# Substitutions in a minibinder against a Rhodobacterales gene transfer agent family protein

Target sequence: MMANRFKGEVAIDCEGSRYTLRMDMLALAAFEDATGENALAWAEAAEGGQAAVGDMIEMIRCTLARHHPEADYRLAGDILSEDPGVLLRLFRAASPELAQDDPEDGPEDGPGKPLPAPAAG

Starting minibinder sequence: PPFDKKSKKFLFEKVKERFPDAKSELALSVFFNAGVELVEDYVEGEEPSEETKAIFELVQNSKSDPLKEIAEMLEDYLAQ

This is the structural model for those sequences.
């Protein structure tokens, strides 16, 4: 019914369809191949609120690849607009052992942060 | 299963030592877990799927040290 969180999957409804996203090795490697960027450095920047929106959209497109290989940049942009926190959800779902501390006590941040950083600062 | 909870905890500490410049433990854990999943998929069953083989090749050709390095650390652990 919902995406399989055991596999780090996140489900989102967008424009009447349901999409399953997964930040897995396919997504990370595809992001690096598509952008030429270091995906770890990008993820760190994204957590610090420094990720360019275009890269956020590209990562979302990459996380769609496992279940929705036809997904394009436009759909990924629509998904980001539908759920601005989707990348944070993907980061958390992809790291279940560290997410065992259910309290993400840092600022879960009110509206306006597209990817809240875990940096309490 | 190739990796249990204790081995993952041990290996993630080794990954943190390998990447001391990493600024985010959460980000590094995402990469670690992706590596665990890939290596488990690769050794699971009799043969890895064609998709798993293709992903492994992407990682081996990656310009990013974290993806390739983590996969190698995990493979080395299993080879012991």
């Amino acid at each position: 019914m919902m995406a399989n969180r055991f596999k780090g999957e996140v489900a989102i409804d967008c424009e009447g369809s349901r999409y399953t996203l997964r930040m897995d090795m396919l997504a990370l490697a595809a992001f690096e191949d598509a952008t030429g960027e270091n995906a770890l450095a990008w993820a760190e920047a994204a957590e610090g609120g420094q990720a360019a929106v275009g890269d956020m959209i590209e990562m979302i497109r990459c996380t769609l690849a496992r279940h929705h290989p036809e997904a394009d940049y436009r759909l990924a942009g629509d998904i980001l607009s539908e759920d601005p926190g989707v990348l944070l959800r993907l980061f958390r779902a992809a790291s279940p052992e560290l997410a065992q501390d259910d309290p993400e006590d840092g600022p879960e941040d009110g509206p306006g942060k597209p990817l809240p950083a875990p940096a309490a600062g | 299963p190739p990796f249990d909870k204790k081995s993952k905890k041990f290996l993630f500490e080794k990954v943190k030592e390998r990447f001391p410049d990493a600024k985010s433990e959460l980000a590094l854990s995402v990469f670690f877990n992706a590596g665990v999943e890939l290596v488990e998929d690769y050794v699971e069953g009799e043969e890895p799927s064609e998709e798993t083989k293709a992903i492994f090749e992407l990682v081996q050709n990656s310009k990013s040290d974290p993806l390739k390095e983590i996969a190698e650390m995990l493979e080395d652990y299993l080879a012991q």

All structures and binding effects described here were predicted by computation, and none were measured.

## Round 1: K23Y

Binder Lys23, in the loop before helix 2, formed a backbone hydrogen bond with target Glu44. Replacing it with tyrosine sharply decreased predicted affinity relative to the parent sequence (the best design so far, here the starting one). The variant could not be placed reliably on the target, so the cause was uncertain, although a bulky ring may have suited this loop poorly.

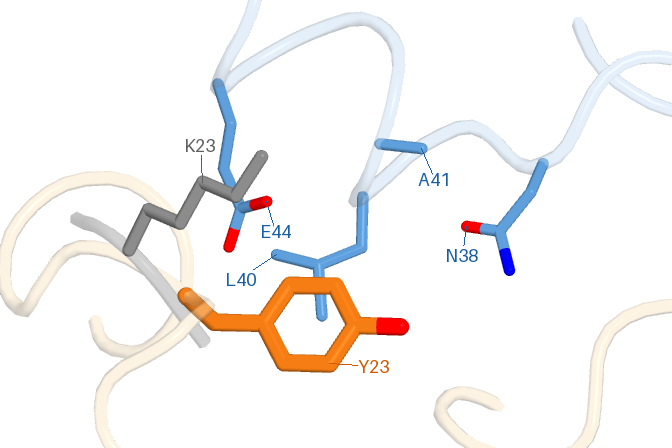
K23Y superimposed on the parent's pose near target Asn38, Leu40, Ala41 and Glu44, with the old side chain in gray, the new one in orange and target residues in blue. These views use one predicted model apiece and draw its polar contacts as dashes; only those that persist from model to model count as bonds in the text.

## Round 2: V30F

Val30, in binder helix 2, packed against target Met23, Phe91 and Ala94. With phenylalanine there, predicted affinity decreased steeply. No dependable binding pose emerged, possibly because a hydrophobic site that accommodated valine had no room for an aromatic ring.

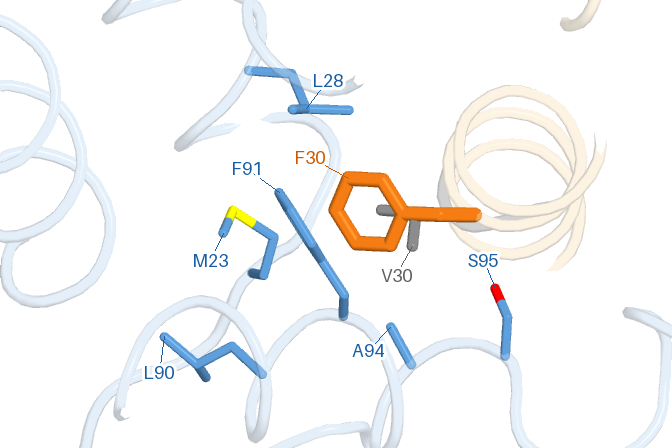
V30F among target Met23, Leu28, Phe91 and Ala94.

## Round 3: E37S

Further along helix 2, binder Glu37 formed a salt bridge with target Arg22. Substitution with serine left predicted affinity essentially unchanged. Ser37 hydrogen-bonded to Arg22, and binder Ala27 gained contact with target Glu44. A neutral polar partner for the arginine appeared to serve as well as a charged one.

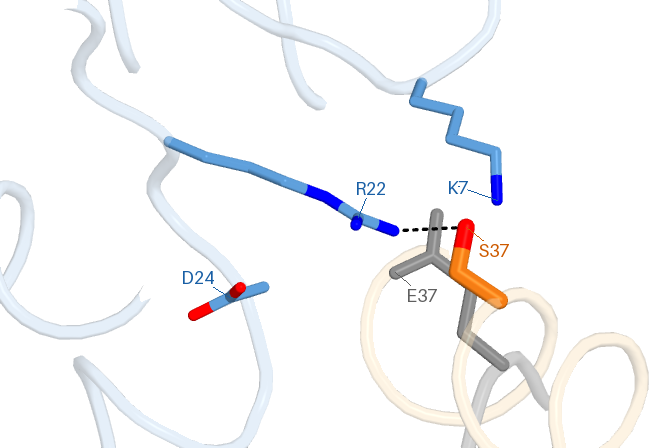
E37S beside target Lys7, Arg22 and Asp24.

## Round 4: E37N

Asparagine was next to replace binder Glu37, the partner of target Arg22. Predicted affinity again held steady. Asn37 only grazed target Lys7 and Arg22, which suggested that the salt bridge had provided little net benefit.

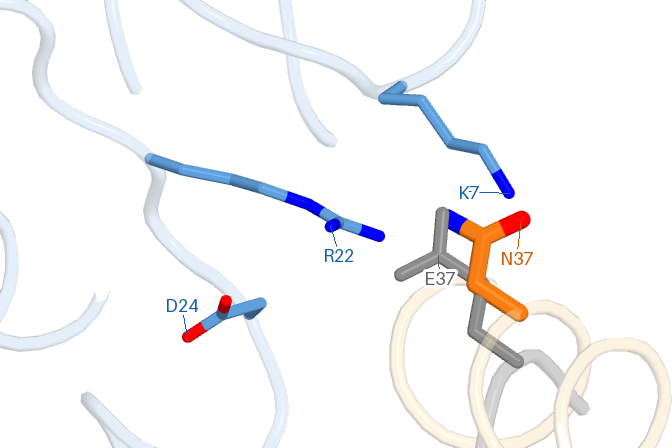
E37N near target Lys7, Arg22 and Asp24.

## Round 5: K23Q

Binder Lys23, with its backbone hydrogen bond to target Glu44, was changed to glutamine. This had little effect on predicted affinity. Gln23 retained the bond, so the positive charge seemed dispensable when another flexible, polar side chain took its place.

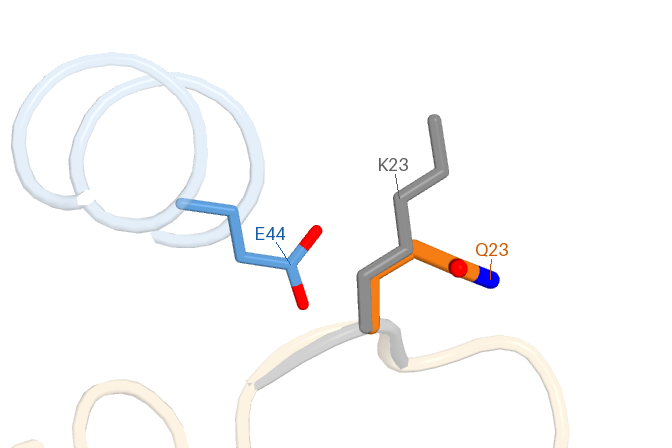
K23Q next to target Glu44.

## Round 6: I55F

Ile55, in binder helix 3, lay against target Met25 and Leu26. Introducing phenylalanine decreased predicted affinity. Phe55 touched the same residues, and binder Ala27 picked up target Glu44, so the contacts did not explain the loss. The flat ring may have fitted this surface less well than a branched aliphatic chain.

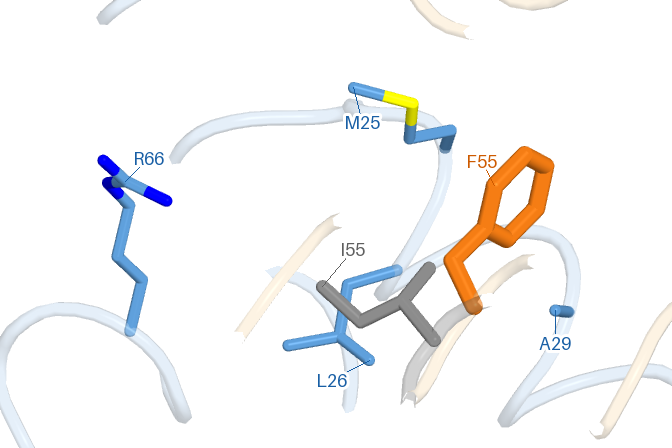
I55F with target Met25, Leu26, Ala29 and Arg66.

## Round 7: A22R

Binder loop residue Ala22, which just brushed target Glu44, was replaced with arginine. Predicted affinity stayed near that of the parent sequence, even though Arg22 of the binder packed against target Leu40 and Glu44 and formed a salt bridge with the latter. The costs of ordering and desolvating a long, charged side chain may have offset these contacts.

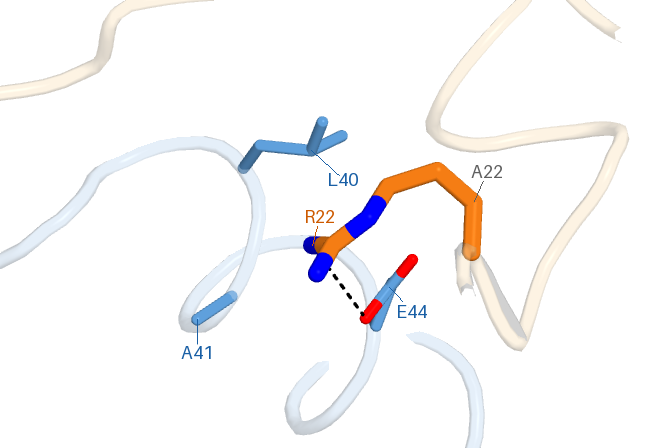
A22R near target Leu40, Ala41 and Glu44.

## Round 8: I55Y

Tyrosine was substituted for binder Ile55, which contacted target Met25 and Leu26. A decrease in predicted affinity followed. Tyr55 kept Leu26 but lost Met25. Together with I55F, this suggested that aromatic rings were a poorer match for the site than isoleucine.

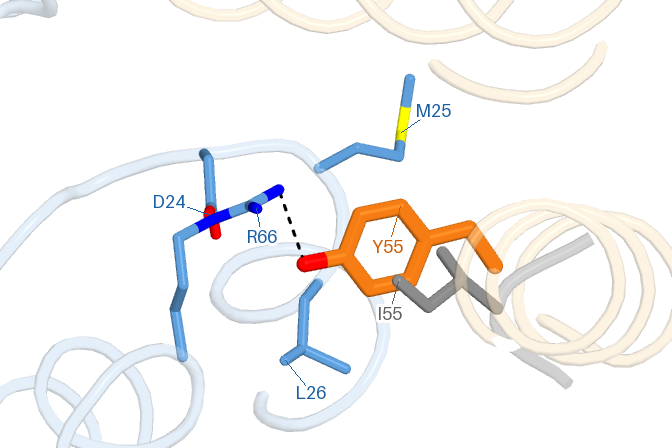
I55Y with target Asp24, Met25, Leu26 and Arg66.

## Round 9: K5A

Lys5, in binder helix 1, had no persistent contact with the target. Shortening it to alanine made no appreciable difference to predicted affinity. Ala5 did not engage the target either, consistent with a position outside the interface.

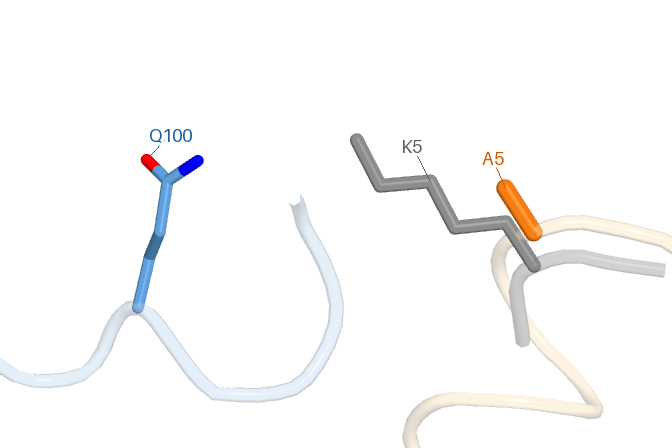
K5A shown with target Gln100.

## Round 10: E37M

Methionine replaced binder Glu37, which paired with target Arg22. Predicted affinity was comparable to that of the parent sequence. Met37 rested against target Lys7 and Asp24, and binder Ala27 gained target Glu44, while the salt bridge between binder Glu51 and target Arg66 disappeared. The new packing may have balanced the lost charge pairs.

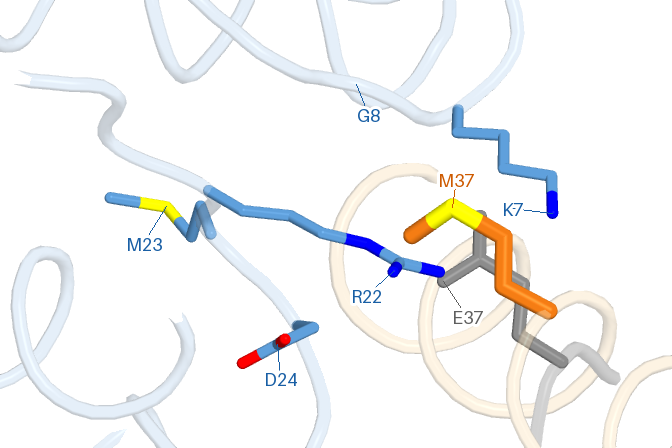
E37M beside target Lys7, Arg22 and Asp24.

## Round 11: S29T

Ser29, in binder helix 2, hydrogen-bonded to target Ser95. Exchanging it for threonine left predicted affinity about the same. Thr29 packed against target Ser95 and Leu98 instead, apparently trading the hydrogen bond for nonpolar contact of similar value.

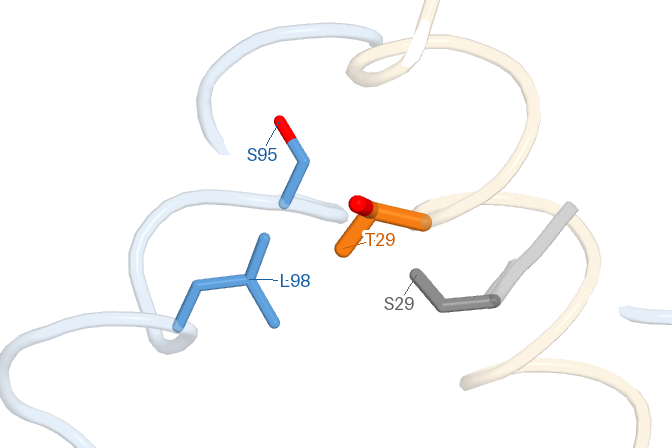
S29T near target Ser95 and Leu98.

## Round 12: L28I

Leu28 of binder helix 2, which packed against target Leu40, was changed to isoleucine. There was no clear shift in predicted affinity. Ile28 made only marginal contact with Leu40, while binder Leu26 gained target Phe91, possibly compensating. No substitution had yet been retained, and the starting design remained the parent sequence.

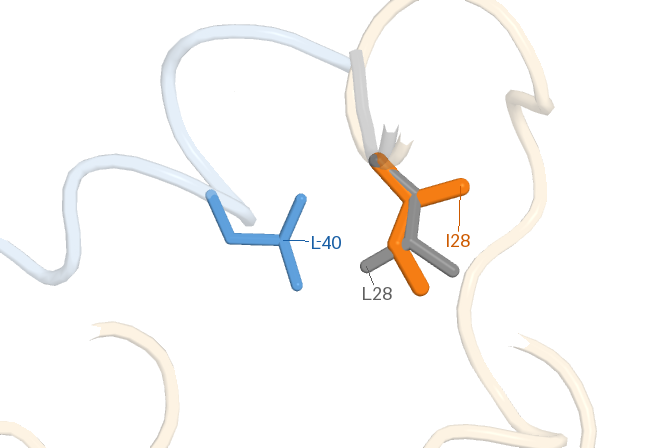
L28I beside target Leu40, with the earlier binder superimposed on the variant's pose.

## Round 13: E37Q

Glutamine was substituted for binder Glu37, the salt-bridge partner of target Arg22. Predicted affinity increased, and E37Q entered the parent sequence. Gln37 hydrogen-bonded to Arg22 and to the backbone of target Lys7, and it also packed against Lys7. Glutamine probably succeeded by combining reach with a hydrogen-bond donor: serine and asparagine were shorter, while the glutamate and methionine side chains could not donate.

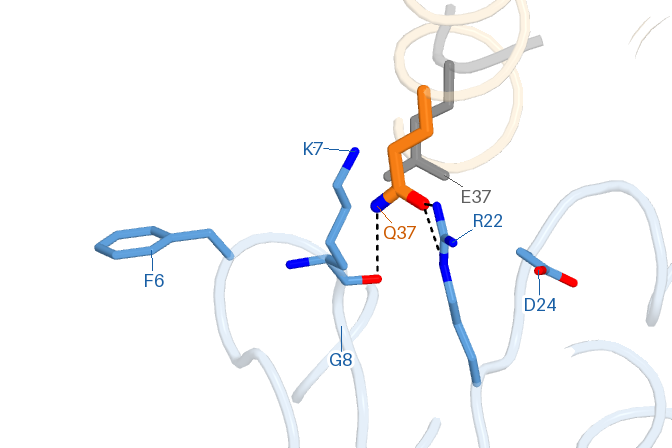
E37Q among target Phe6, Lys7, Arg22 and Asp24.

## Round 14: A27I

In the updated parent sequence, Ala27 of binder helix 2 contacted target Ala43 and Glu44. Enlarging it to isoleucine increased predicted affinity, and A27I was carried forward. Ile27 kept these contacts and reached target Glu47 and Phe91, probably filling space that alanine had left open.

Nearby contacts also shifted. Binder Ser29 gained target Pro96, while binder Leu26, Val30 and Asn33 lost their packing against target Glu47, Met23 and Ala94, respectively.

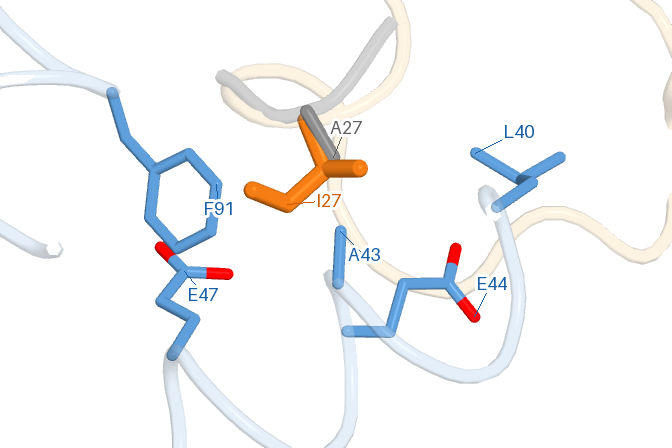
A27I with target Ala43, Glu44, Glu47 and Phe91.

## Round 15: L38Y

Leu38, in binder helix 2, packed against target Met25. With tyrosine in its place, predicted affinity decreased, and leucine was kept. Tyr38 still touched Met25. Binder Ser29 exchanged packing on target Pro96 for a hydrogen bond to Ser95, binder Asn33 and Leu58 gained target Ala94 and Asp33, respectively, and binder Leu67 lost target Glu32. These mixed changes offered no clear explanation, but as at position 55, a ring beside Met25 may have disturbed the fit.

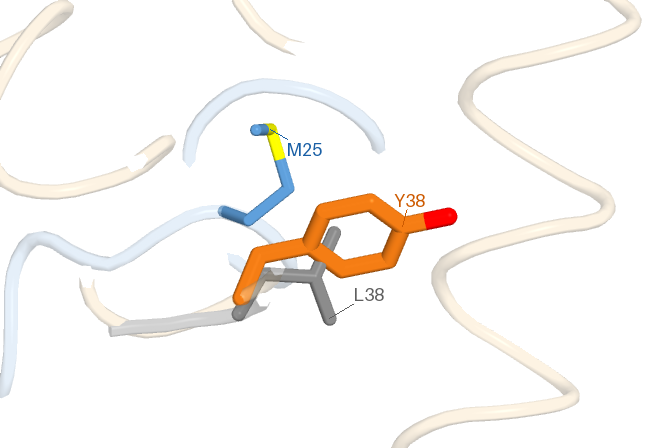
L38Y against target Met25.

## Round 16: P66T

Pro66, in binder helix 4, rested on target Leu40. Replacement with threonine produced an increase in predicted affinity, and P66T joined E37Q and A27I in the parent sequence. Thr66 preserved the Leu40 contact and added a hydrogen bond to target Asn38. The gain plausibly came from offering a polar group, which proline could not do, while retaining nonpolar surface.

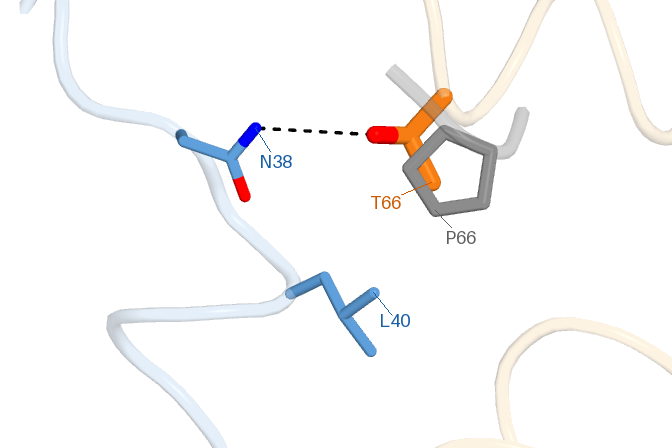
P66T beside target Asn38 and Leu40.

## Round 17: S29M

Binder Ser29, which now hydrogen-bonded to target Ser95 and touched Pro96, was replaced with methionine. Predicted affinity barely moved, and the substitution was not retained. Met29 packed against target Ser95 and Leu98, and binder Glu25 also reached Leu98. As with threonine, packing seemed to replace the hydrogen bond without improving on it.

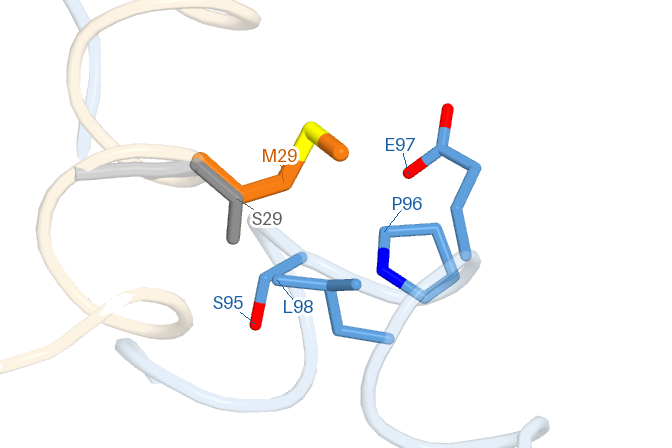
S29M near target Ser95, Pro96 and Leu98.

## Round 18: K23I

Isoleucine replaced binder Lys23, whose backbone bonded to target Glu44. Predicted affinity decreased, so lysine stayed. The hydrogen bond persisted, leaving the loss unexplained by contacts. Given the tyrosine and glutamine results, the loop may have preferred flexible, polar side chains to stiffer, more hydrophobic ones.

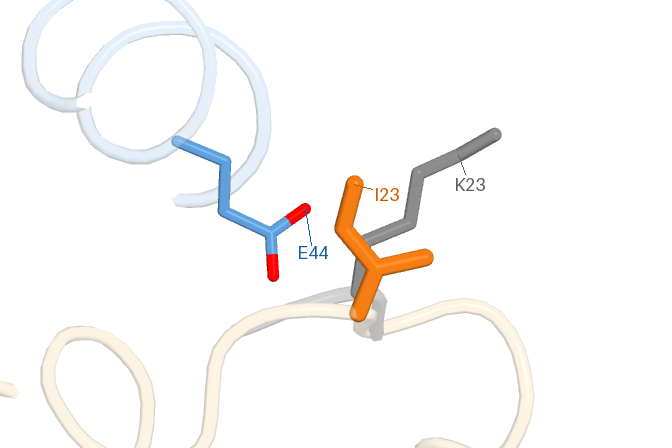
K23I next to target Glu44.

## Round 19: S24P

Ser24, in the same binder loop, packed against target Glu44, formed a backbone hydrogen bond with it, and hydrogen-bonded to target Glu47. Proline caused a large decrease in predicted affinity and was not retained. The binding pose became uncertain. Proline lacks both a hydroxyl and a backbone NH and restricts the chain, so it may have disrupted these bonds and the loop's shape.

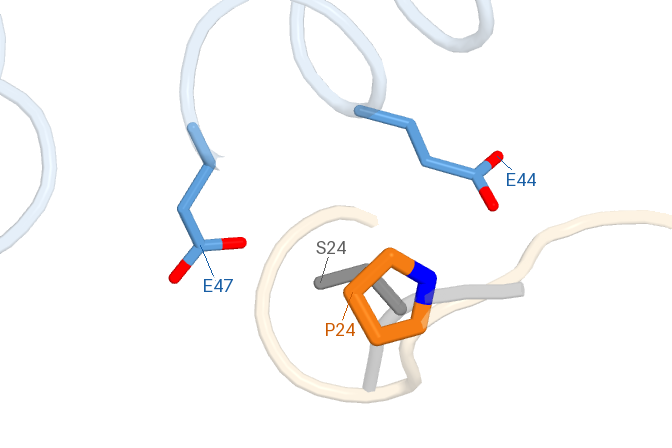
S24P near target Glu44 and Glu47.

## Final design

The best design carried A27I/E37Q/P66T. Its predicted affinity was greatly increased over that of the starting design, and its interface was modelled with confidence.

Final sequence: PPFDKKSKKFLFEKVKERFPDAKSELILSVFFNAGVQLVEDYVEGEEPSEETKAIFELVQNSKSDTLKEIAEMLEDYLAQ

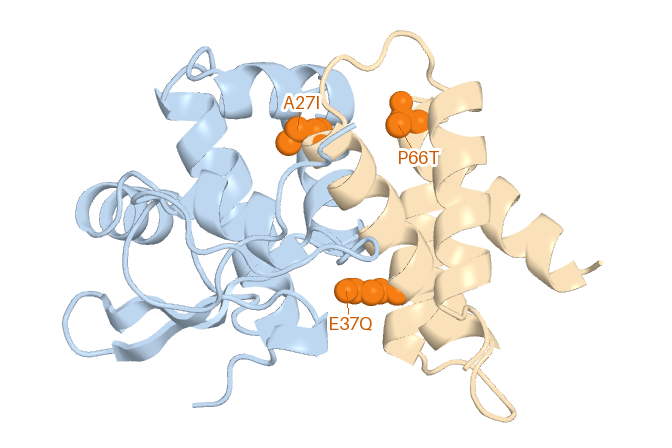
The final complex, with the target in pale blue, the binder in pale orange and the A27I/E37Q/P66T side chains as orange spheres.

## What the predictions favor at this target

The predictions favor a hydrophobic core sized closely to the target's helical surface. Binder position 27 benefited from isoleucine, which reached target Phe91, while valine suited position 30 against target Met23, Phe91 and Ala94. Around target Met25, binder Leu38 and Ile55 were preferred to the aromatic residues tried. Binder Phe31, on target Leu28, Ala39, Leu40 and Ala43, and binder Ala34, Leu58, Val59 and Leu67 completed this core but were never varied.

Around the core, the predictions favor neutral hydrogen-bonding side chains: binder Gln37 for target Arg22 and the Lys7 backbone, binder Thr66 for target Asn38, and binder Ser24 for target Glu44 and Glu47. Binder position 23 did best with a flexible, polar residue such as lysine or glutamine, while positions 5, 22, 28 and 29 tolerated the substitutions tried. Neither adding a salt bridge at position 22 nor removing one at position 37 was enough to change predicted affinity.

The predictions argue against aromatic rings at binder positions 23, 30, 38 and 55, isoleucine at 23, and proline at 24.